The target is a DUF2267 domain-containing protein from Actinomycetota, possibly a single domain of a larger chain. Its binding site combines two helical segments with neighbouring loops.

Target sequence: MNYDEALTKVQRATGVSSREEAQQLALAFLRTLGERLSGGETFDLASQLPLHLAEALPPLGSGEPFGVQEFYRRLAHRTGTDEQTAALHTRALMSLLREAVTGTAYAHVLAQLPQEYADLATGPAARE

The starting design was an 88-residue minibinder: DNEIIKELYKKLEKLIEKGYKDVSSNEDLRKSYKELLKDLRKSRREVIELIKKDGELSEEELKEISEMLSSLLIRLLRIKEEAEEANQ

Co-folded model of the target and the binder:
Amino acid sequence: MNYDEALTKVQRATGVSSREEAQQLALAFLRTLGERLSGGETFDLASQLPLHLAEALPPLGSGEPFGVQEFYRRLAHRTGTDEQTAALHTRALMSLLREAVTGTAYAHVLAQLPQEYADLATGPAARE
Amino acid sequence: DNEIIKELYKKLEKLIEKGYKDVSSNEDLRKSYKELLKDLRKSRREVIELIKKDGELSEEELKEISEMLSSLLIRLLRIKEEAEEANQ
């Protein structure tokens, strides 16, 4: 998935009004994810992302052990939205991340995250 | 962790070597891959010496190493992007 494809998909999945807004949302999401993840998982993701998105995801993650509500709070703050909007954006962007990477990278990310993150990524289908 | 850092250098080295093999006829791109590989090996050597000196890396040292790895990875991704454009 190249950079232009990624931003088009972000804009479509989130409904943001501009390509610049889609870019800022994607960068904010990856930065927040990099703070949550630890070790080589951020490297494995960054090595498979387009150049300009990979810059937001340092190869050594910070490993801060916050839950999904703090994730939403950080994303909302960085994007100028509320936490409910950030939750919808996170769900969409996790799904796109699954499409963007290959091998075991996505599964290893989910293995680091508490159940509340995994339920968000699997979405309503798990309830039905 | 010192082992995670060593593994990241090894992974990055393999990615650079693969990129170099994939560029058969473009001397500028091959030169770029060779220079990146040389810089990676120098960076890895410096980090190994730092680990030997202290045994345990400080928070500041970990941040510096993360920045060095990020710089090397971004350079790799830039060369790959150029290689893809050259083949179109």

Binder helix 1 lay against the target's Gly39, Phe43, Asp44 and Leu60. Helix 3 ran across the target's Phe43, Ala46 and Ser47, the helical residues Leu51, Ala54 and Glu55, and the loop at Pro59 and Leu60. Every structure and binding outcome described here was computed, not measured. Each mutant was made from the current lead, initially the starting design, and compared with it.

## Binder position 8

Changing leucine 8 to isoleucine was predicted to be neutral. Both isomers packed from helix 1 against the target's Phe43 and Leu60, so this greasy patch seemed indifferent to where the side chain branched. The starting design remained the current lead.

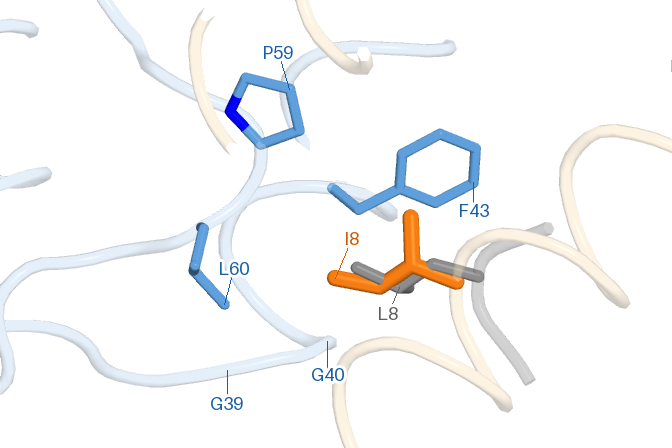
Leucine 8 to isoleucine near the target's Phe43 and Leu60, with the old side chain gray, the new one orange and target residues blue. Only one of the repeated predictions is pictured each time, with dashes for its possible hydrogen bonds; a bond that most other predictions lack is treated as absent in the text.

## Binder positions 8 and 80

With leucine 8 to valine and lysine 80 to arginine, computed binding went up. The smaller Val8 still reached the target's Phe43 and Leu60. On helix 3, Lys80 had lacked a stable partner, whereas Arg80 hydrogen-bonded to the backbone of the target's Ser47, a job suited to its long reach and guanidinium donors. That bond is a plausible source of the gain, though neither mutation was tested alone. Both were carried forward.

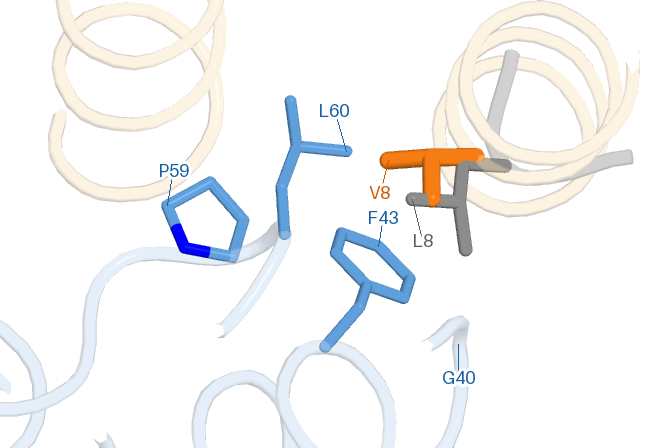
Leucine 8 to valine, beside the target's Phe43, Pro59 and Leu60.

## Binder positions 11 and 66

Lysine 11 to tyrosine, together with serine 66 to tryptophan, was predicted to diminish binding sharply. Tyr11 hydrogen-bonded to the target's Asp44 and Ser47 but could not replace the lysine's salt bridge to Asp44. Ser66 had only grazed the target's loop, while Trp66 pressed against Gly39, Leu60 and Gly61.

Binder Arg78 gained packing with the target's Leu51 and a salt bridge to Glu55, but binder Ile4 lost the target's Gly39, and Ile5 and Val8 lost Leu60. The bulky rings may have levered helix 1 out of place. Neither mutation was kept.

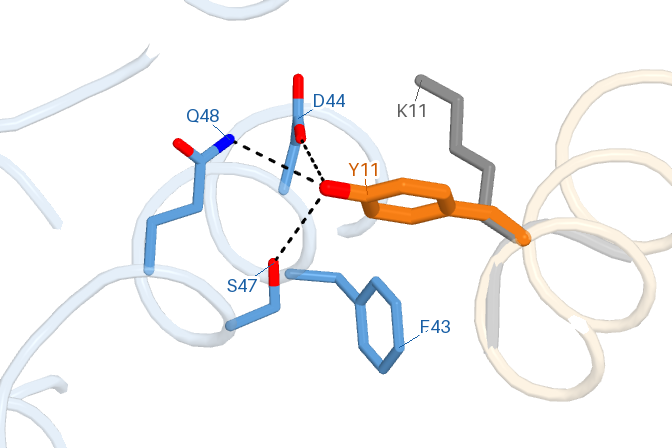
Lysine 11 to tyrosine near the target's Phe43, Asp44 and Ser47, with the old binder laid onto the new pose.

## Binder position 70

Mutating serine 70 to histidine was predicted to boost binding. The serine, on helix 3, had touched only the target's Pro59. The histidine kept that contact, added packing against Glu55 and Pro58, and hydrogen-bonded to the backbone of Ala54. A flat ring with polar nitrogens probably suits this junction of helix and loop, which offers both proline surfaces and exposed backbone. This mutant became the current lead.

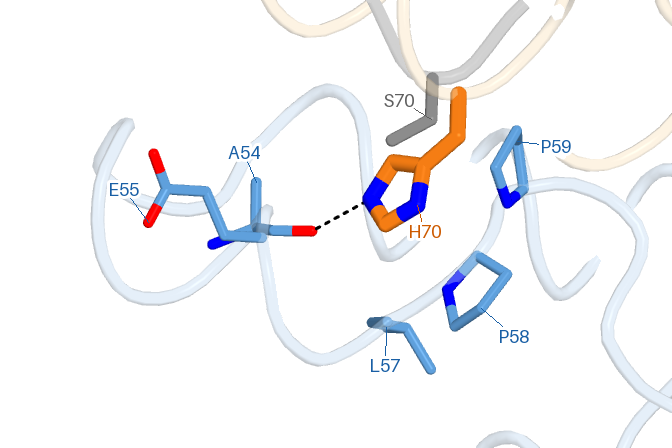
Serine 70 to histidine, with the target's Ala54, Glu55, Pro58 and Pro59.

## Binder position 78

Arginine 78 to lysine left predicted affinity about the same. The arginine had brushed the target's Leu51, and the lysine packed against it more fully, presumably through its aliphatic stem. This peripheral contact seemed to add little, and Arg78 stayed.

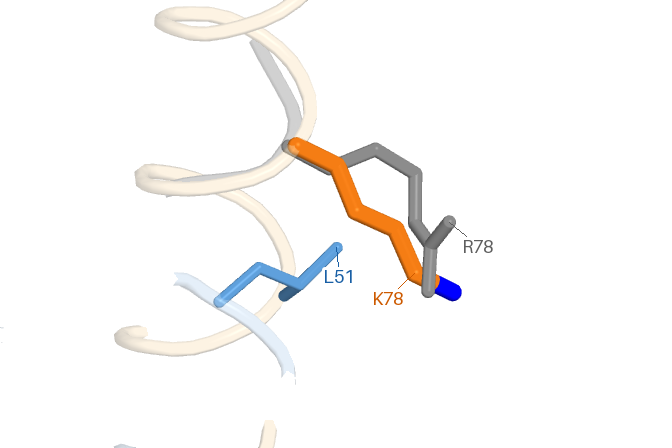
Arginine 78 to lysine, next to the target's Leu51.

## Binder positions 4 and 69

Pairing isoleucine 4 to valine with leucine 69 to methionine was predicted to be neutral. Val4 sat on the target's Gly39 as isoleucine had, and Met69 took over the leucine's packing on the target's Leu60. These conservative hydrophobic swaps preserved the contacts, and the current lead stood.

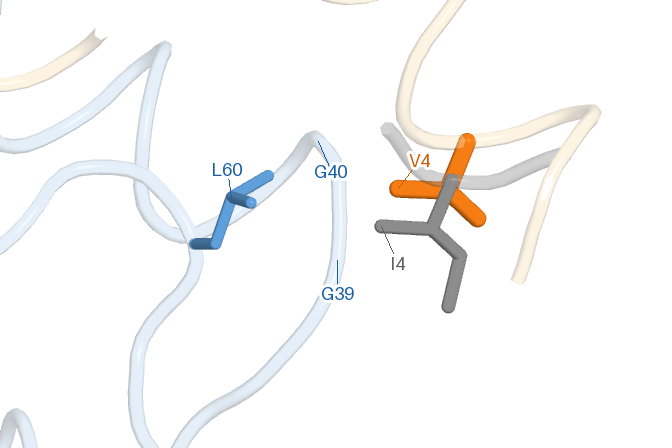
Isoleucine 4 to valine, near the target's Gly39, Gly40 and Leu60.

## Binder positions 8 and 80 again

When valine 8 to leucine was combined with arginine 80 to glutamate, computed binding went down. Leu8 still packed on the target's Phe43 and Leu60, although binder Leu69 lost its contact with Leu60. Glu80 found no lasting partner, and a carboxylate cannot donate the hydrogen bond that arginine had made to the backbone of the target's Ser47. This again pointed to Arg80 without separating it from position 8. Both mutations were dropped.

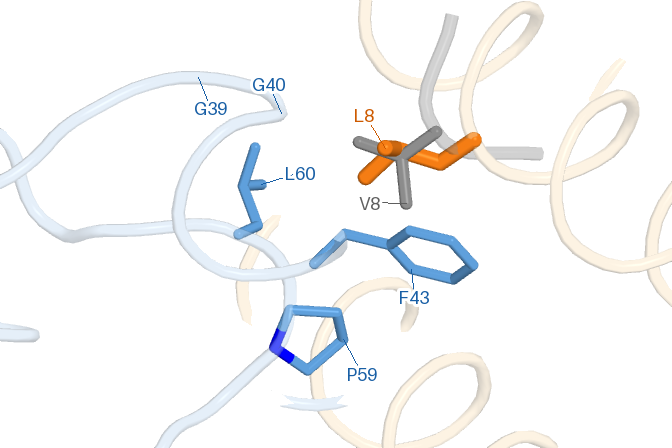
Valine 8 to leucine, facing the target's Phe43 and Leu60.

## Binder positions 69 and 78

Leucine 69 to phenylalanine plus arginine 78 to isoleucine was expected to reduce affinity. Phe69 kept the packing on the target's Leu60, and Ile78 settled against the target's Leu51, which arginine had scarcely reached. The contacts did not explain the loss, and the pair was set aside.

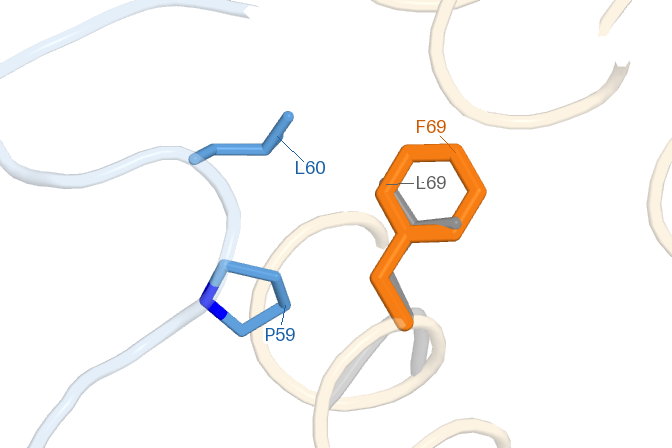
Leucine 69 to phenylalanine, beside the target's Pro59 and Leu60.

## Binder position 7

Glutamate 7 to asparagine made no appreciable difference to computed binding. Neither side chain engaged the target consistently from this spot on helix 1, which probably explains why the charge was dispensable. Glu7 was retained.

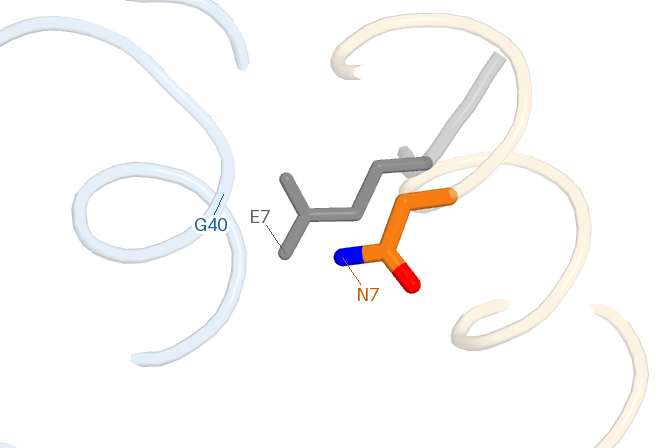
Glutamate 7 to asparagine, with the target's Gly40.

## Binder positions 15 and 77

For leucine 15 to valine with leucine 77 to asparagine, predicted affinity was far lower. Leu15 had packed on the target's Phe43 and Leu77 on the target's Leu51, but the mutant could not be placed reliably, so its contacts were unknown. Shortening one leucine and making the other polar may have weakened both hydrophobic patches at once. The current lead kept both leucines.

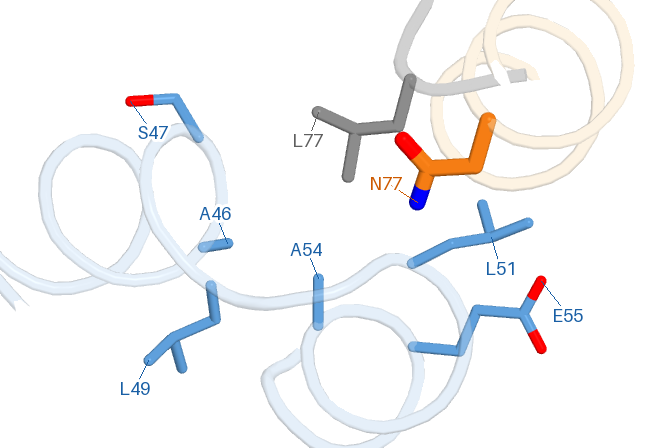
Leucine 77 to asparagine, with the target's Ser47, Leu51 and Ala54.

## Binder positions 4 and 12

The combination of isoleucine 4 to serine and leucine 12 to phenylalanine was predicted to be neutral. Ser4 largely gave up the packing on the target's Gly39, while Phe12 met the target's Phe43 as leucine had. Either both positions were tolerant or the effects cancelled. Neither mutation was adopted.

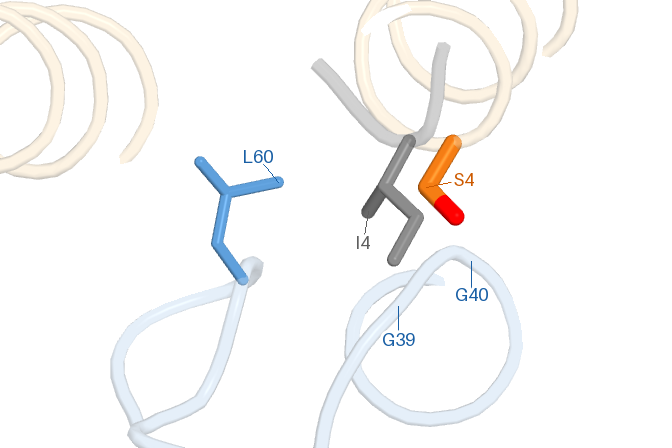
Isoleucine 4 to serine, near the target's Gly39 and Gly40.

## Binder positions 4 and 77

After isoleucine 4 to glutamine and leucine 77 to valine, computed binding held steady. Gln4 maintained the contact with the target's Gly39, and Val77 that with the target's Leu51. Binder Ile74 slipped off Leu51, while binder Glu81 gained a hydrogen bond to its backbone. A smaller side chain therefore seemed acceptable at 77, at least a hydrophobic one. The current lead was unchanged.

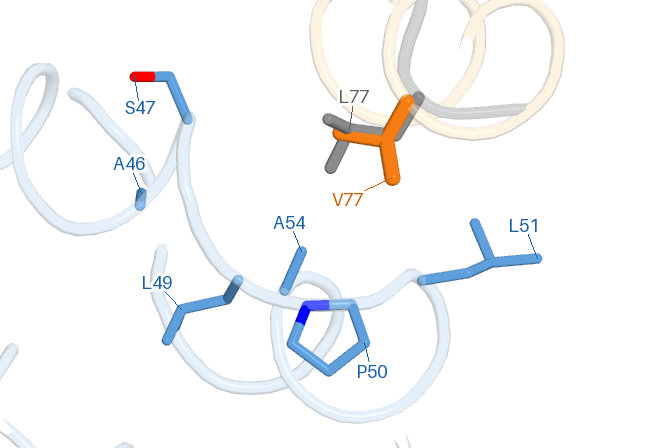
Leucine 77 to valine, beside the target's Ser47, Leu51 and Ala54.

## Binder positions 66 and 74

Serine 66 to asparagine, made with isoleucine 74 to leucine, was expected to enhance affinity. Where serine had hardly met the target's loop, Asn66 packed on Leu60 and hydrogen-bonded to the backbone of Leu60 and Gly61. Its compact amide can both donate and accept, a good match for exposed peptide groups.

Leu74 kept the isoleucine's contacts with the target's Leu51, Ala54 and Glu55, and binder Glu81 gained a bond to the Leu51 backbone. The credit could not be divided between the mutations, and both joined the current lead.

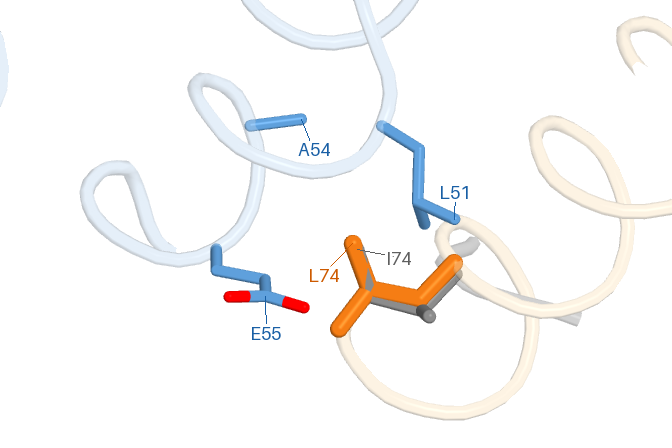
Isoleucine 74 to leucine, against the target's Leu51, Ala54 and Glu55.

## Binder positions 8 and 70

Valine 8 to glutamine with histidine 70 to asparagine was predicted to be strongly deleterious. Gln8 stayed on the target's Phe43 and Leu60 and bonded to the Pro59 backbone, but it put a polar amide in a hydrophobic patch. Asn70 kept only the target's Pro59, surrendering the Ala54 bond and the packing on Glu55 and Pro58.

Binder Asn66, Leu69 and Glu81 also lost contacts with the target's Gly61, Leu60 and Leu51, respectively, suggesting that helix 3 had loosened. The mutant was discarded.

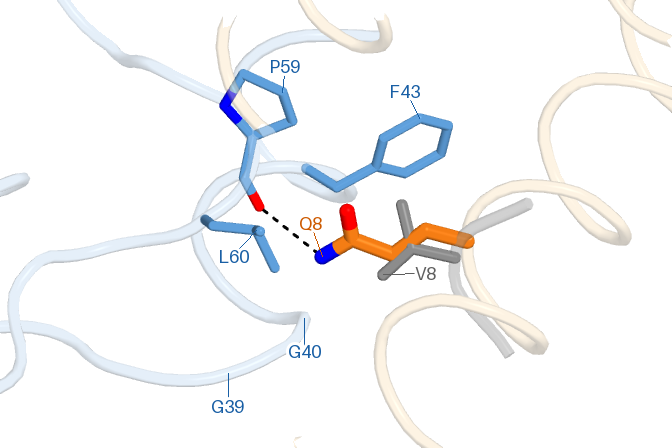
Valine 8 to glutamine, near the target's Phe43, Pro59 and Leu60.

## Binder position 73

On changing leucine 73 to lysine, computed binding went down steeply. The leucine had rested on the target's Phe43, Ala46 and Ser47. Lys73 kept Phe43 and Ala46 and hydrogen-bonded to the backbone of Ala54 and Leu57, but those bonds probably could not repay the cost of burying a charge.

Around it, binder Leu69 shifted from the target's Leu60 to Pro59, and binder His70 gained a bond to the target's Glu55 backbone. Binder Val8 lost the target's Leu60, and Asn66 its bond to Gly61. Leu73 stayed.

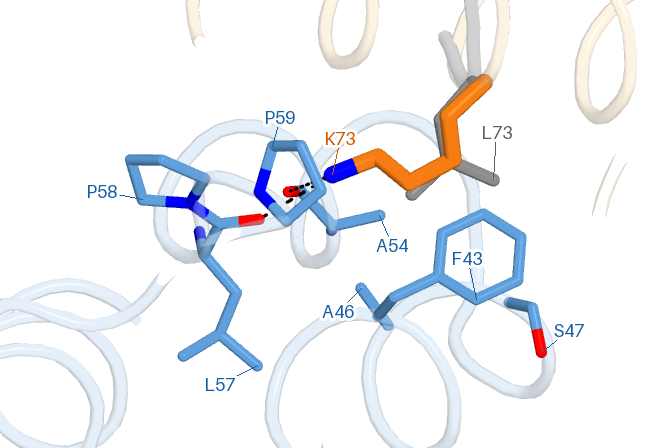
Leucine 73 to lysine, among the target's Phe43, Ala46, Ala54 and Leu57.

## Binder position 15

Leucine 15 to methionine was predicted to be neutral. The longer methionine retained the target's Phe43 and also reached Ser47. Meanwhile binder Val8 lost the target's Leu60, and binder Arg80 its bond to the Ser47 backbone, perhaps offsetting the added packing. The mutation was not kept.

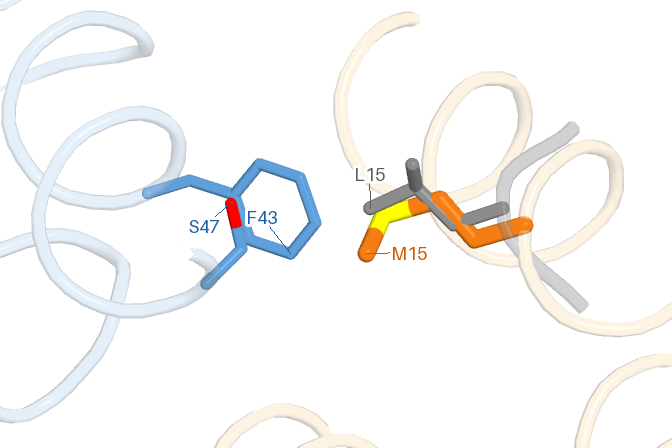
Leucine 15 to methionine, with the target's Phe43 and Ser47.

## What the target wants

The best design overall carried Val8, Asn66, His70, Leu74 and Arg80. Its interface was confidently modelled, and its predicted affinity was far higher than that of the starting design.

Final sequence: DNEIIKEVYKKLEKLIEKGYKDVSSNEDLRKSYKELLKDLRKSRREVIELIKKDGELSEEELKEINEMLHSLLLRLLRIREEAEEANQ

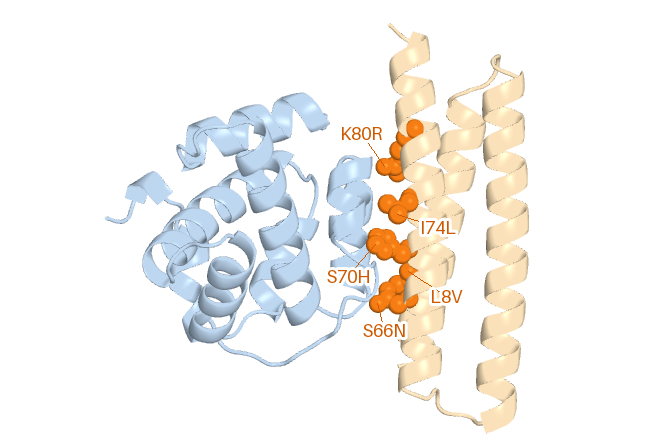
The final complex, with the target pale blue, the binder pale orange and the side chains that differ from the start as orange spheres.

The predictions favor a hydrophobic core: binder positions 8, 12, 15 and 73 around the target's Phe43, 8 and 69 on Leu60, and 74 and 77 on Leu51. Medium aliphatic side chains served throughout, with phenylalanine tolerated at 12. Binder positions 4 and 7 appeared permissive.

Around that core, they favor side chains that hydrogen-bond to the target's backbone: binder His70 to Ala54, Asn66 to Leu60 and Gly61, and Arg80 to Ser47. Only His70 was shown to help on its own. Binder Lys11, paired with the target's Asp44, also seems worth keeping.

The clearest thing to avoid is a charge such as lysine at binder position 73. Paired mutations also argue, less directly, against polar residues at 8 and 77, shorter ones at 15 and 70, large aromatics at 11, 66 and 69, isoleucine at 78 and an acid at 80.